# Fitting an antibody to an ArsR-type domain

An arginine sits in a loop of the target, between an aspartate and an isoleucine, with helices bearing leucine and alanine nearby. The target is an HTH arsR-type domain-containing protein from Pseudonocardia, possibly just one domain of it, and the binder is an antibody Fv. All structures and effects here come from prediction, with no measurements of binding.

Target sequence: MHAPTRLSLLSLLSATDRIEFGLLRDGLALSDSALSKQLGILEEAGLVALERDGVGRGKRVRVRMTDSGRRTFDDHVAALQAIVRRGAPGPPSQSTSAS

Starting antibody: VH: EVQLVESGGGLIQPGGSLRLSCVVSGFTNSFPSMSWIRQAPGKGLEWVSVILNEWFSLYADSVKGRFTISRDSSQNTLYLQMNSLRAEDTAVYYCARLKTKDNAWGQGTLVTVSS VL: DIQMTQSPSPLSASVGDRVTITCQASQDITNYLNWYQQKPGKAPKLLIHDATTLQAGVPSRFSGSGSGTDFTFTISSLQPEDIATYYCQQYDLYPPTFGGGTKVEIK

In silico complex, binder last:
């Protein structure tokens, strides 16, 4: 569960320069707390950066993959895809509204 | 070398439907995230949609519910299904990768929505 | 959505002139701003990302500055091949939005 979820999260982040927390949460079908926990692990490892609009609650949080995260993800995915292709399921499909 | 080639544009009446295609080549990974951007004649650029992966796409409010972005990775082709077309949808439609490191654009295909 | 207001439009200048285009965001976008060049009949070409960083192969006469809400694009010495429409584009939030464009013409 945890490792495939972090891989799905990094895969989505690799597709864009940055994305706000709410869209990332919706794209992965996660709760706020589940996404926050996964992002905390990745931020501590230096693979993602979290950026806030100013100070305080209610501000939008943006997420991006760091250069280190990009390199690590690209290397890791090349090695793992031969292994993971043995039937790992993807996240549920959904269409979400921007704003 | 990255190449993006759009097709499927043409003249259509309001309320009609059209499907645009974009054949993608030259990327080193399987099939990258892709966007559609449009430009009305003599006007500026407007982002329309992005497909980020097989399960997640985003749309501009002006096209939500009418346009659908999709891809066929076996054909390296991006699609834009456009339904319920309106005069204000008249534009050159570009397929593009908008990421700063792999920014690339096709040459565009013209869609004209006119009575 | 974040509105991007670009000025002037249009702009006429002579070869060798310093050309300055401004772009204002409706909210703080830090430095998540791109500049594009579009020549007639062609697709846009990315010149500058992160407000100030030139793409590889872009001539040094092009530069960008600013952060927050106010951004500037400068051509230090206008050349004939620089005749184009220039667009700013933010990528702080979806949807990415573009300025209205500045058509640069030779007097």
């Amino acid at each position: 569960m945890h490792a495939p979820t972090r891989l799905s999260l990094l895969s989505l982040l690799s597709a864009t320069d940055r994305i706000e927390f709410g869209l990332l949460r919706d794209g992965l079908a996660l709760s706020d707390s589940a996404l926050s926990k996964q992002l905390g692990i990745l931020e501590e490892a230096g693979l993602v950066a979290l950026e806030r609009d100013g100070v305080g609650r209610g501000k939008r949080v943006r997420v991006r993959m760091t250069d280190s995260g990009r390199r690590t993800f690209d290397d890791h995915v090349a090695a793992l895809q031969a292994i993971v292709r043995r039937g790992a399921p993807g996240p549920p499909s959904q269409s979400t509204s921007a704003s | 070398e990255v190449q993006l080639v759009e097709s499927g544009g043409g003249l259509i009446q309001p309320g009609g439907s059209l499907r645009l295609s974009c054949v993608v080549s030259g990327f080193t990974n399987s099939f990258p995230s892709m966007s559609w951007i449009r430009q009305a004649p003599g006007k500026g650029l407007e982002w329309v949609s992005v497909i980020l992966n097989e399960w997640f796409s985003l749309y501009a409010d002006s096209v939500k519910g009418r346009f659908t972005i999709s891809r066929d990775s076996s054909q390296n082709t991006l699609y834009l299904q456009m339904n319920s077309l309106r005069a204000e949808d008249t534009a050159v439609y570009y397929c593009a990768r908008l990421k700063t490191k792999d920014n690339a654009w096709g040459q565009g295909t013209l869609v004209t929505v006119s009575s | 959505d974040i509105q991007m207001t670009q000025s002037p439009s249009p702009l006429s200048a002579s070869v060798g002139d310093r050309v300055t285009i401004t772009c204002q965001a409706s909210q703080d976008i830090t430095n998540y701003l791109n500049w594009y060049q579009q020549k007639p009949g062609k697709a846009p070409k990315l010149l500058i990302h992160d407000a100030t960083t030139l793409q590889a192969g872009v001539p040094s006469r092009f530069s960008g500055s600013g952060s927050g809400t106010d951004f500037t694009f400068t051509i230090s010495s206008l050349q004939p091949e620089d005749i184009a429409t220039y667009y700013c584009q933010q990528y702080d939030l979806y949807p990415p939005t573009f300025g209205g464009g500045t058509k640069v013409e030779i007097k």

Numbering runs sequentially along each chain. Antibody residues are marked VH or VL, and unmarked residues belong to the target. Each mutant is made from, and compared with, the parent, meaning the best design so far.

## 1. VL D92Q/L93R

In CDR-L3, VL D92 forms salt bridges with R18 and R62, while VL L93 rests against E20 and R62. The mutant is expected to be a much weaker binder and cannot be placed reliably. Removing an acid and adding a base beside target arginines probably turns attraction into repulsion.

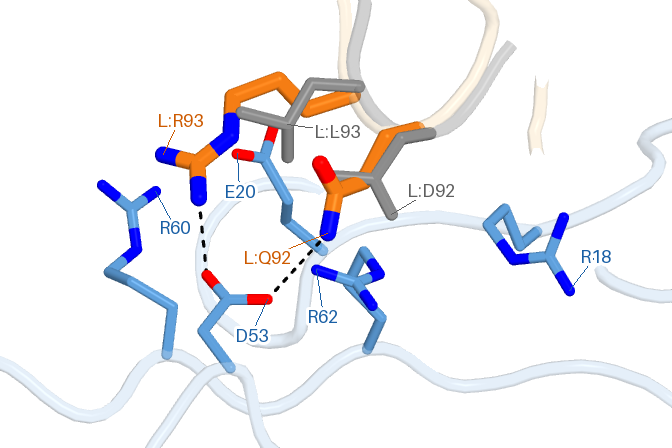
VL D92Q/L93R near R18, E20 and R62, with old side chains gray, new ones orange and target residues blue. In every panel, a dashed line is a polar contact in that particular model; the description keeps to bonds found in a majority of the models.

## 2. VH W55V, VL D92W

VH W55, in CDR-H2, has no consistent target contact, whereas VL D92 pairs with R18 and R62. These substitutions are predicted to diminish binding sharply, again leaving the complex uncertain. The lost charge is the likelier cause.

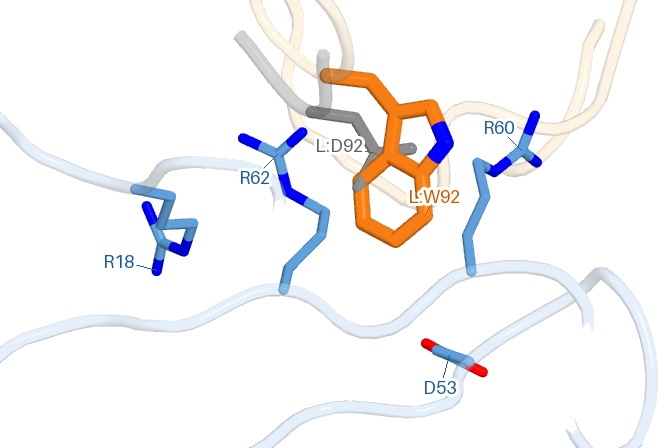
VL D92W beside R18, R60 and R62.

## 3. VH N53T, VL P96Y

VH N53 only grazes L12, and VL P96 makes no lasting contact. This mutant comes out ahead in the prediction and becomes the parent. VH T53 settles against L12, and VL Y96 just reaches T16. Threonine's methyl group may suit the leucine better than an amide does, though either substitution could supply the gain.

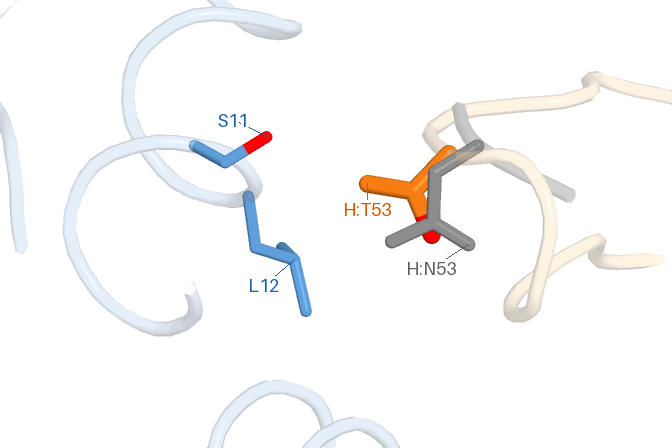
VH N53T next to S11 and L12.

## 4. VH L52Y/F56I

Both positions lie in CDR-H2, where VH L52 contacts A15 and VH F56 covers L12, L23 and G27. The pair is predicted to be severely damaging, and no trustworthy placement emerges. Tyrosine may crowd the alanine, while the shorter isoleucine may fail to span the nonpolar patch.

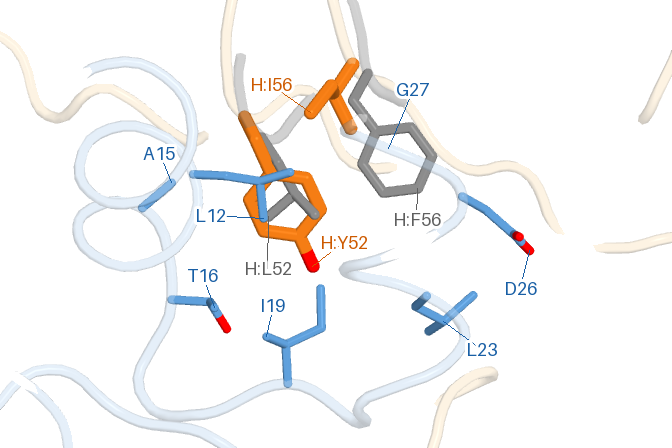
VH L52Y/F56I overlaid on the parent's pose, near L12, A15, L23 and G27.

## 5. VL Y32L/D92S

VL Y32, in CDR-L1, leans on R18 and hydrogen-bonds to E51. VL D92 holds R18 and R62. The mutant is predicted to weaken binding. Leucine still meets R18 but has no hydroxyl for E51, and serine offers R62 a hydrogen bond in place of the salt bridges. Nonpolar contact and a neutral bond seem to be incomplete replacements.

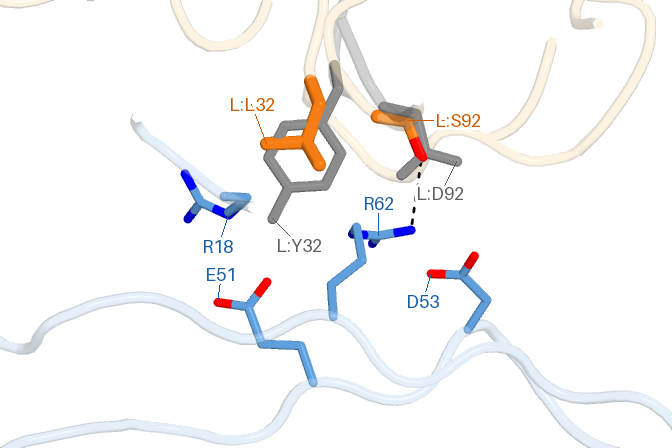
VL Y32L/D92S among R18, E51 and R62.

## 6. VH L52V, VL Y94F

VH L52 touches A15, while VL Y94 hydrogen-bonds to T16 and lies against L23. The mutant falls far behind in the prediction. Valine contacts L12 instead of A15, and phenylalanine keeps only L23. VH K99 also loses its hold on S14 and T16, suggesting that small deletions can loosen a whole stretch of interface.

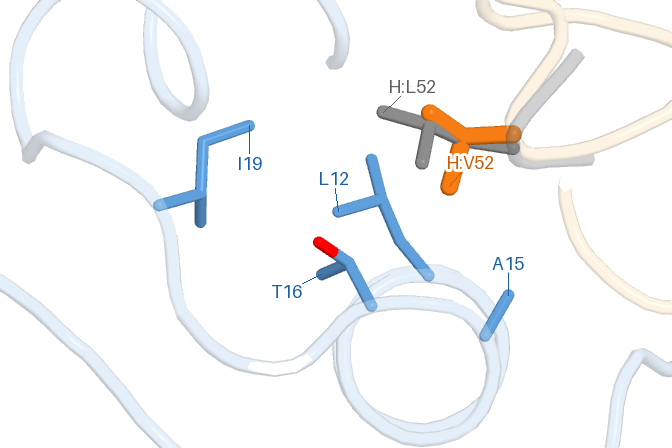
VH L52V near L12, A15 and T16.

## 7. VH F31N, VL Y91D

VH F31, in CDR-H1, has no regular partner, and VL Y91 merely brushes D17 and R18. The substitutions are predicted to boost binding, and both are carried forward. VL D91 makes a salt bridge and a backbone hydrogen bond with R18, while VH N31 comes within light contact of S11, S14 and A15. Pairing the arginine with an acid plausibly helps, although the asparagine may contribute too.

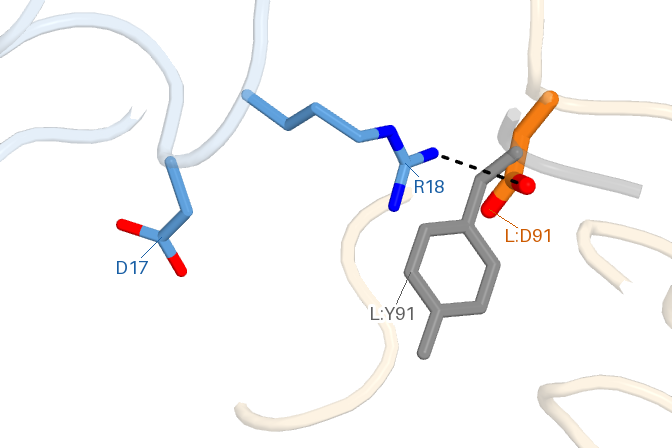
VL Y91D facing D17 and R18.

## 8. VH N29G/S33G

VH N29 skims R70, and VH S33 both touches A15 and hydrogen-bonds to its backbone. This mutant is expected to be a stronger binder and takes over as parent. The glycines themselves make only faint contacts, with D74 and A15 respectively. However, VH S30 now meets F73, and VH N31 bonds to S11. Glycine's small size and backbone freedom may let CDR-H1 seat its other residues better.

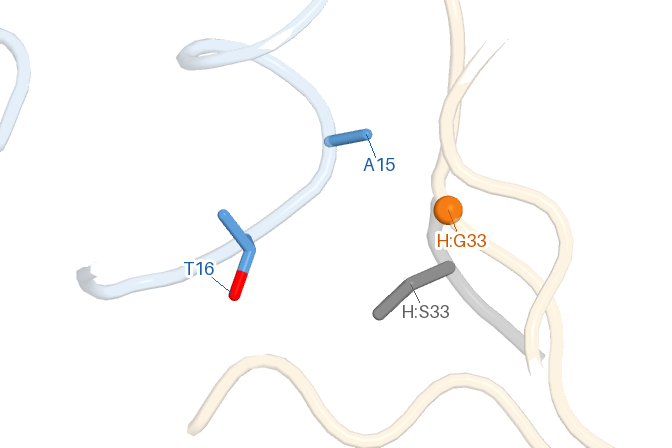
VH S33G beside A15 and T16.

## 9. VH T53N, VL D91Y

Both substitutions restore starting residues. VH T53 currently contacts L12, and VL D91 pairs with R18, despite lying near the like-charged D17. The reversal comes out behind in the prediction. Asparagine scarcely reaches L12, and tyrosine rests on D17 without the salt bridge. VL D92 takes up R18, but this apparently does not make up for the losses.

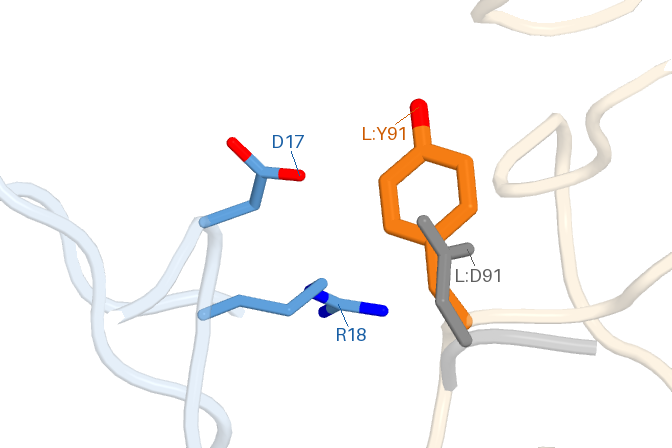
VL D91Y alongside D17 and R18.

## 10. VH S30A/F56M

VH S30 sits against F73 and V77 and hydrogen-bonds to D74, while VH F56 spans L12, L23 and G27. The changes are predicted to be tolerated, with no gain, so the parent stays. Alanine keeps the nonpolar contacts without the D74 bond, and methionine reaches the same residues as phenylalanine. Length and hydrophobicity may therefore matter more than a ring at VH 56.

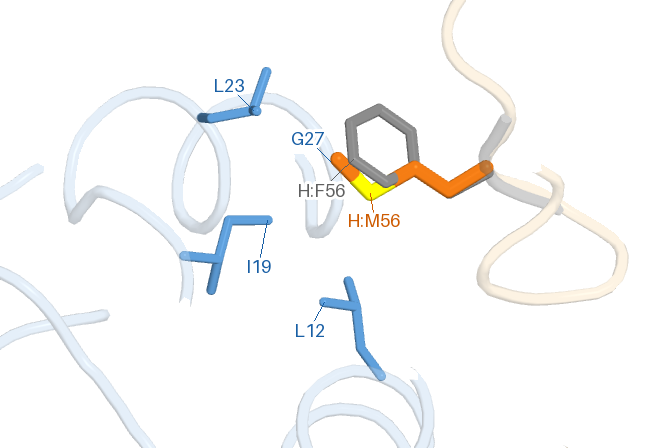
VH F56M over L12, L23 and G27.

## 11. VH L98N/K101Q

In CDR-H3, VH L98 has only marginal contact with D17, and VH K101 forms a salt bridge with D67. Predicted binding is essentially unchanged, and neither substitution is kept. Asparagine bonds to the backbone of A15, while glutamine finds no stable partner. Either the gain offsets the loss, or neither interaction contributes much.

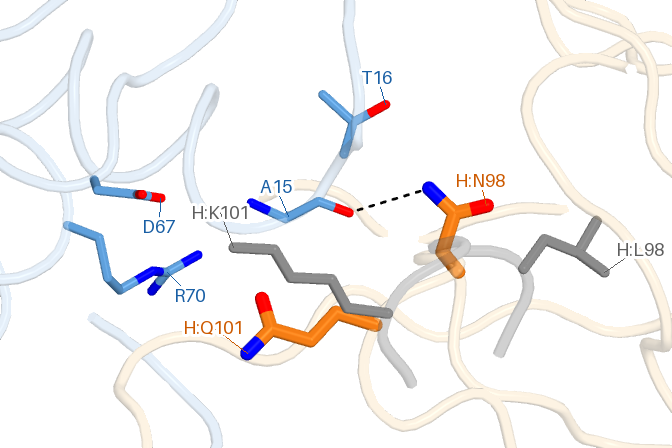
VH L98N/K101Q near A15, T16, D67 and R70.

## 12. VH T53I, VL Y94L

VH T53 touches L12, and VL Y94 links T16 with L23. The result is expected to be a weaker binder. Isoleucine shifts onto S11, and VH N31 loses a hydrogen bond to that serine. Leucine retains L23 but cannot bond to T16. The larger residue at VH 53 may be disturbing its neighbours, though the two effects are not separated.

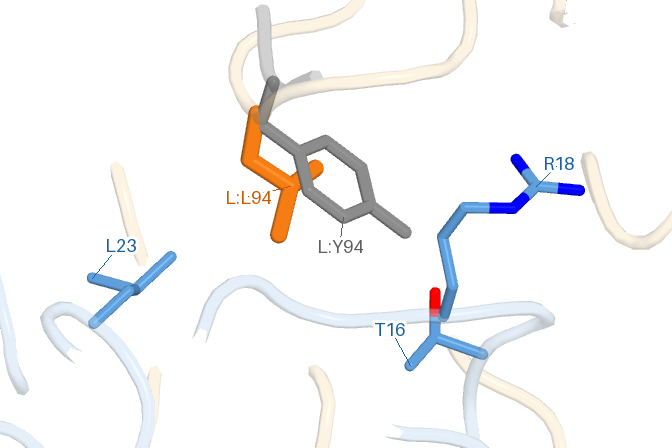
VL Y94L near T16, R18 and L23.

## 13. VH N31T, VL D91W

VH N31 hydrogen-bonds to S11 and S14, and VL D91 is salt-bridged to R18. Replacing them is predicted to diminish binding. Threonine makes only glancing contact with A15, while tryptophan lies against D17 and R18, and VH T100 loses a bond to D17. A large ring and a shorter polar side chain seem unable to replace the specific pairings.

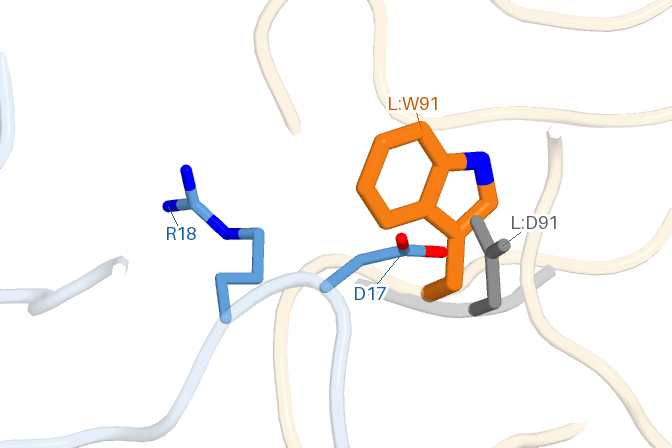
VL D91W against D17 and R18.

## 14. VH W55S/T100S

In this parent, VH W55 contacts S8 and bonds to the backbone of G27. VH T100 hydrogen-bonds to D17 through both backbone and side chain. The prediction is level with the parent, which is retained. VH S55 loses touch with the target, whereas VH S100 preserves the D17 bonds. The tryptophan and the threonine's methyl group both look dispensable, which supports suspecting VL D92W in mutant 2.

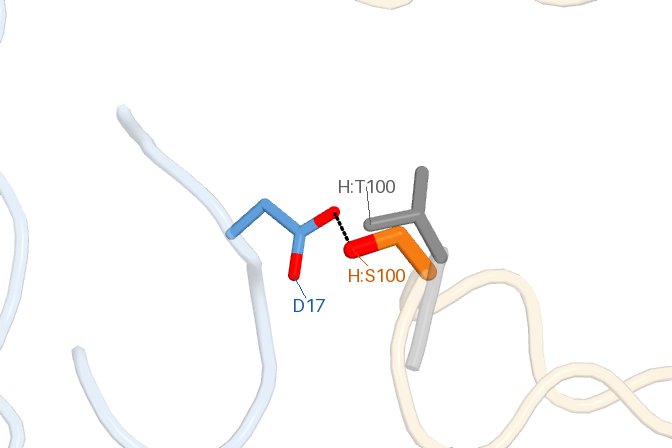
VH T100S next to D17.

## 15. VH L58V, VL Y94I

VH L58 and VL Y94 both meet L23, and the tyrosine also bonds to T16. These substitutions are predicted to be tolerated but bring no advantage, so they are not adopted. Both new side chains still reach L23, although VL 94 and VL Y96 no longer bond to T16. The hydroxyl at VL 94 thus seems optional, which shifts suspicion in mutants 6 and 12 toward VH L52V and VH T53I.

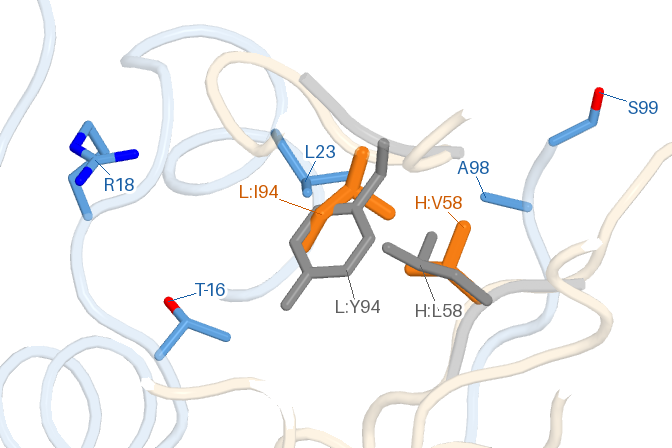
VH L58V and VL Y94I near T16, R18 and L23.

## 16. VL Y32F/D92L

VL Y32 lies among R18, E51 and R62, with its hydroxyl bonded to E51. VL D92 now forms salt bridges with R60 and R62. The pair is predicted to weaken binding greatly. Phenylalanine keeps contact with R18 and R62 but loses E51, and leucine simply rests on R62. Similar shapes without the polar groups probably leave these charges poorly compensated.

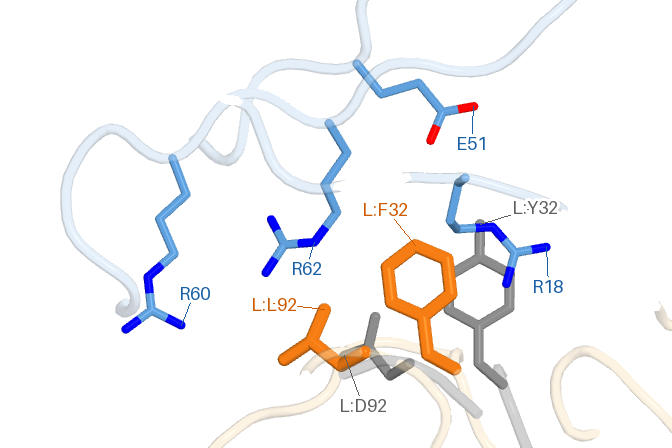
VL Y32F/D92L among R18, E51, R60 and R62.

## 17. VH F56T, VL D92P

VH F56 covers L12, L23 and G27, while VL D92 engages R60 and R62. This mutant comes out far behind in the prediction. Threonine reaches only L12, and proline hardly meets R18 or R62. VL D91 also loses its backbone bond to R18, perhaps because proline constrains the loop. Both the nonpolar and the charged parts of the interface appear to suffer.

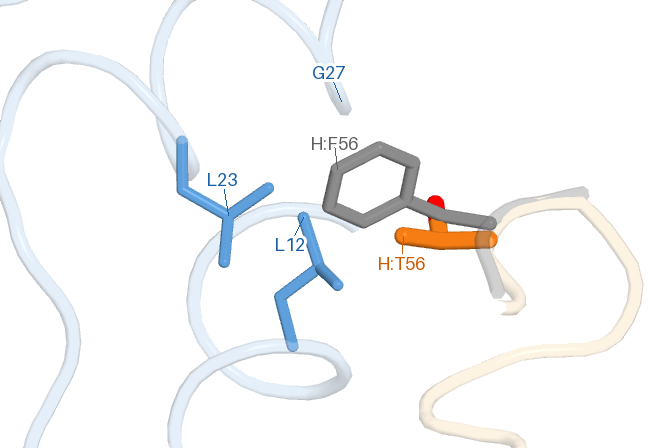
VH F56T near L12, L23 and G27.

## The resulting design

The best design overall is mutant 8, which carries VH N29G/F31N/S33G/N53T and VL Y91D/P96Y. It is expected to be a much stronger binder than the starting antibody, and its interface is modelled with confidence.

Final antibody: VH: EVQLVESGGGLIQPGGSLRLSCVVSGFTGSNPGMSWIRQAPGKGLEWVSVILTEWFSLYADSVKGRFTISRDSSQNTLYLQMNSLRAEDTAVYYCARLKTKDNAWGQGTLVTVSS VL: DIQMTQSPSPLSASVGDRVTITCQASQDITNYLNWYQQKPGKAPKLLIHDATTLQAGVPSRFSGSGSGTDFTFTISSLQPEDIATYYCQQDDLYPYTFGGGTKVEIK

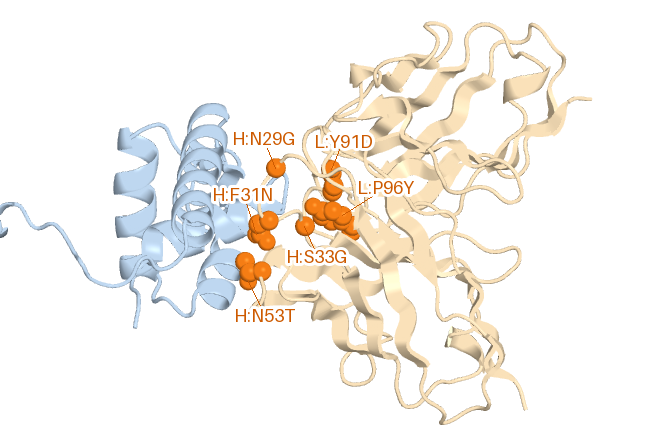
The whole final complex, with the target pale blue, the antibody pale orange and side chains that differ from the start as orange spheres.

## What this target wants

Because substitutions always come in pairs, preferences at single positions remain inferences. Around R18, R60 and R62, the predictions favor acids at VL 91 and VL 92, with a tyrosine at VL 32 to bond to E51. Every mutant lacking VL D92 is predicted to bind more weakly.

Over L12, A15, L23 and G27, they favor nonpolar side chains of the right reach: leucine at VH 52, phenylalanine or methionine at VH 56, and a compact threonine at VH 53. VH 58 and VL 94 accept some variation while contact with L23 persists.

Along the S11 to D17 stretch, the favored pattern is asparagine at VH 31, glycines at VH 29 and VH 33, and a small hydroxyl side chain at VH 100. VH 30, VH 55, VH 98 and VH 101 appear more forgiving.

The predictions argue against removing the CDR-L3 acids or adding a base beside them, placing aromatics at VL 91, resizing VH L52, and using short, branched residues at VH 56.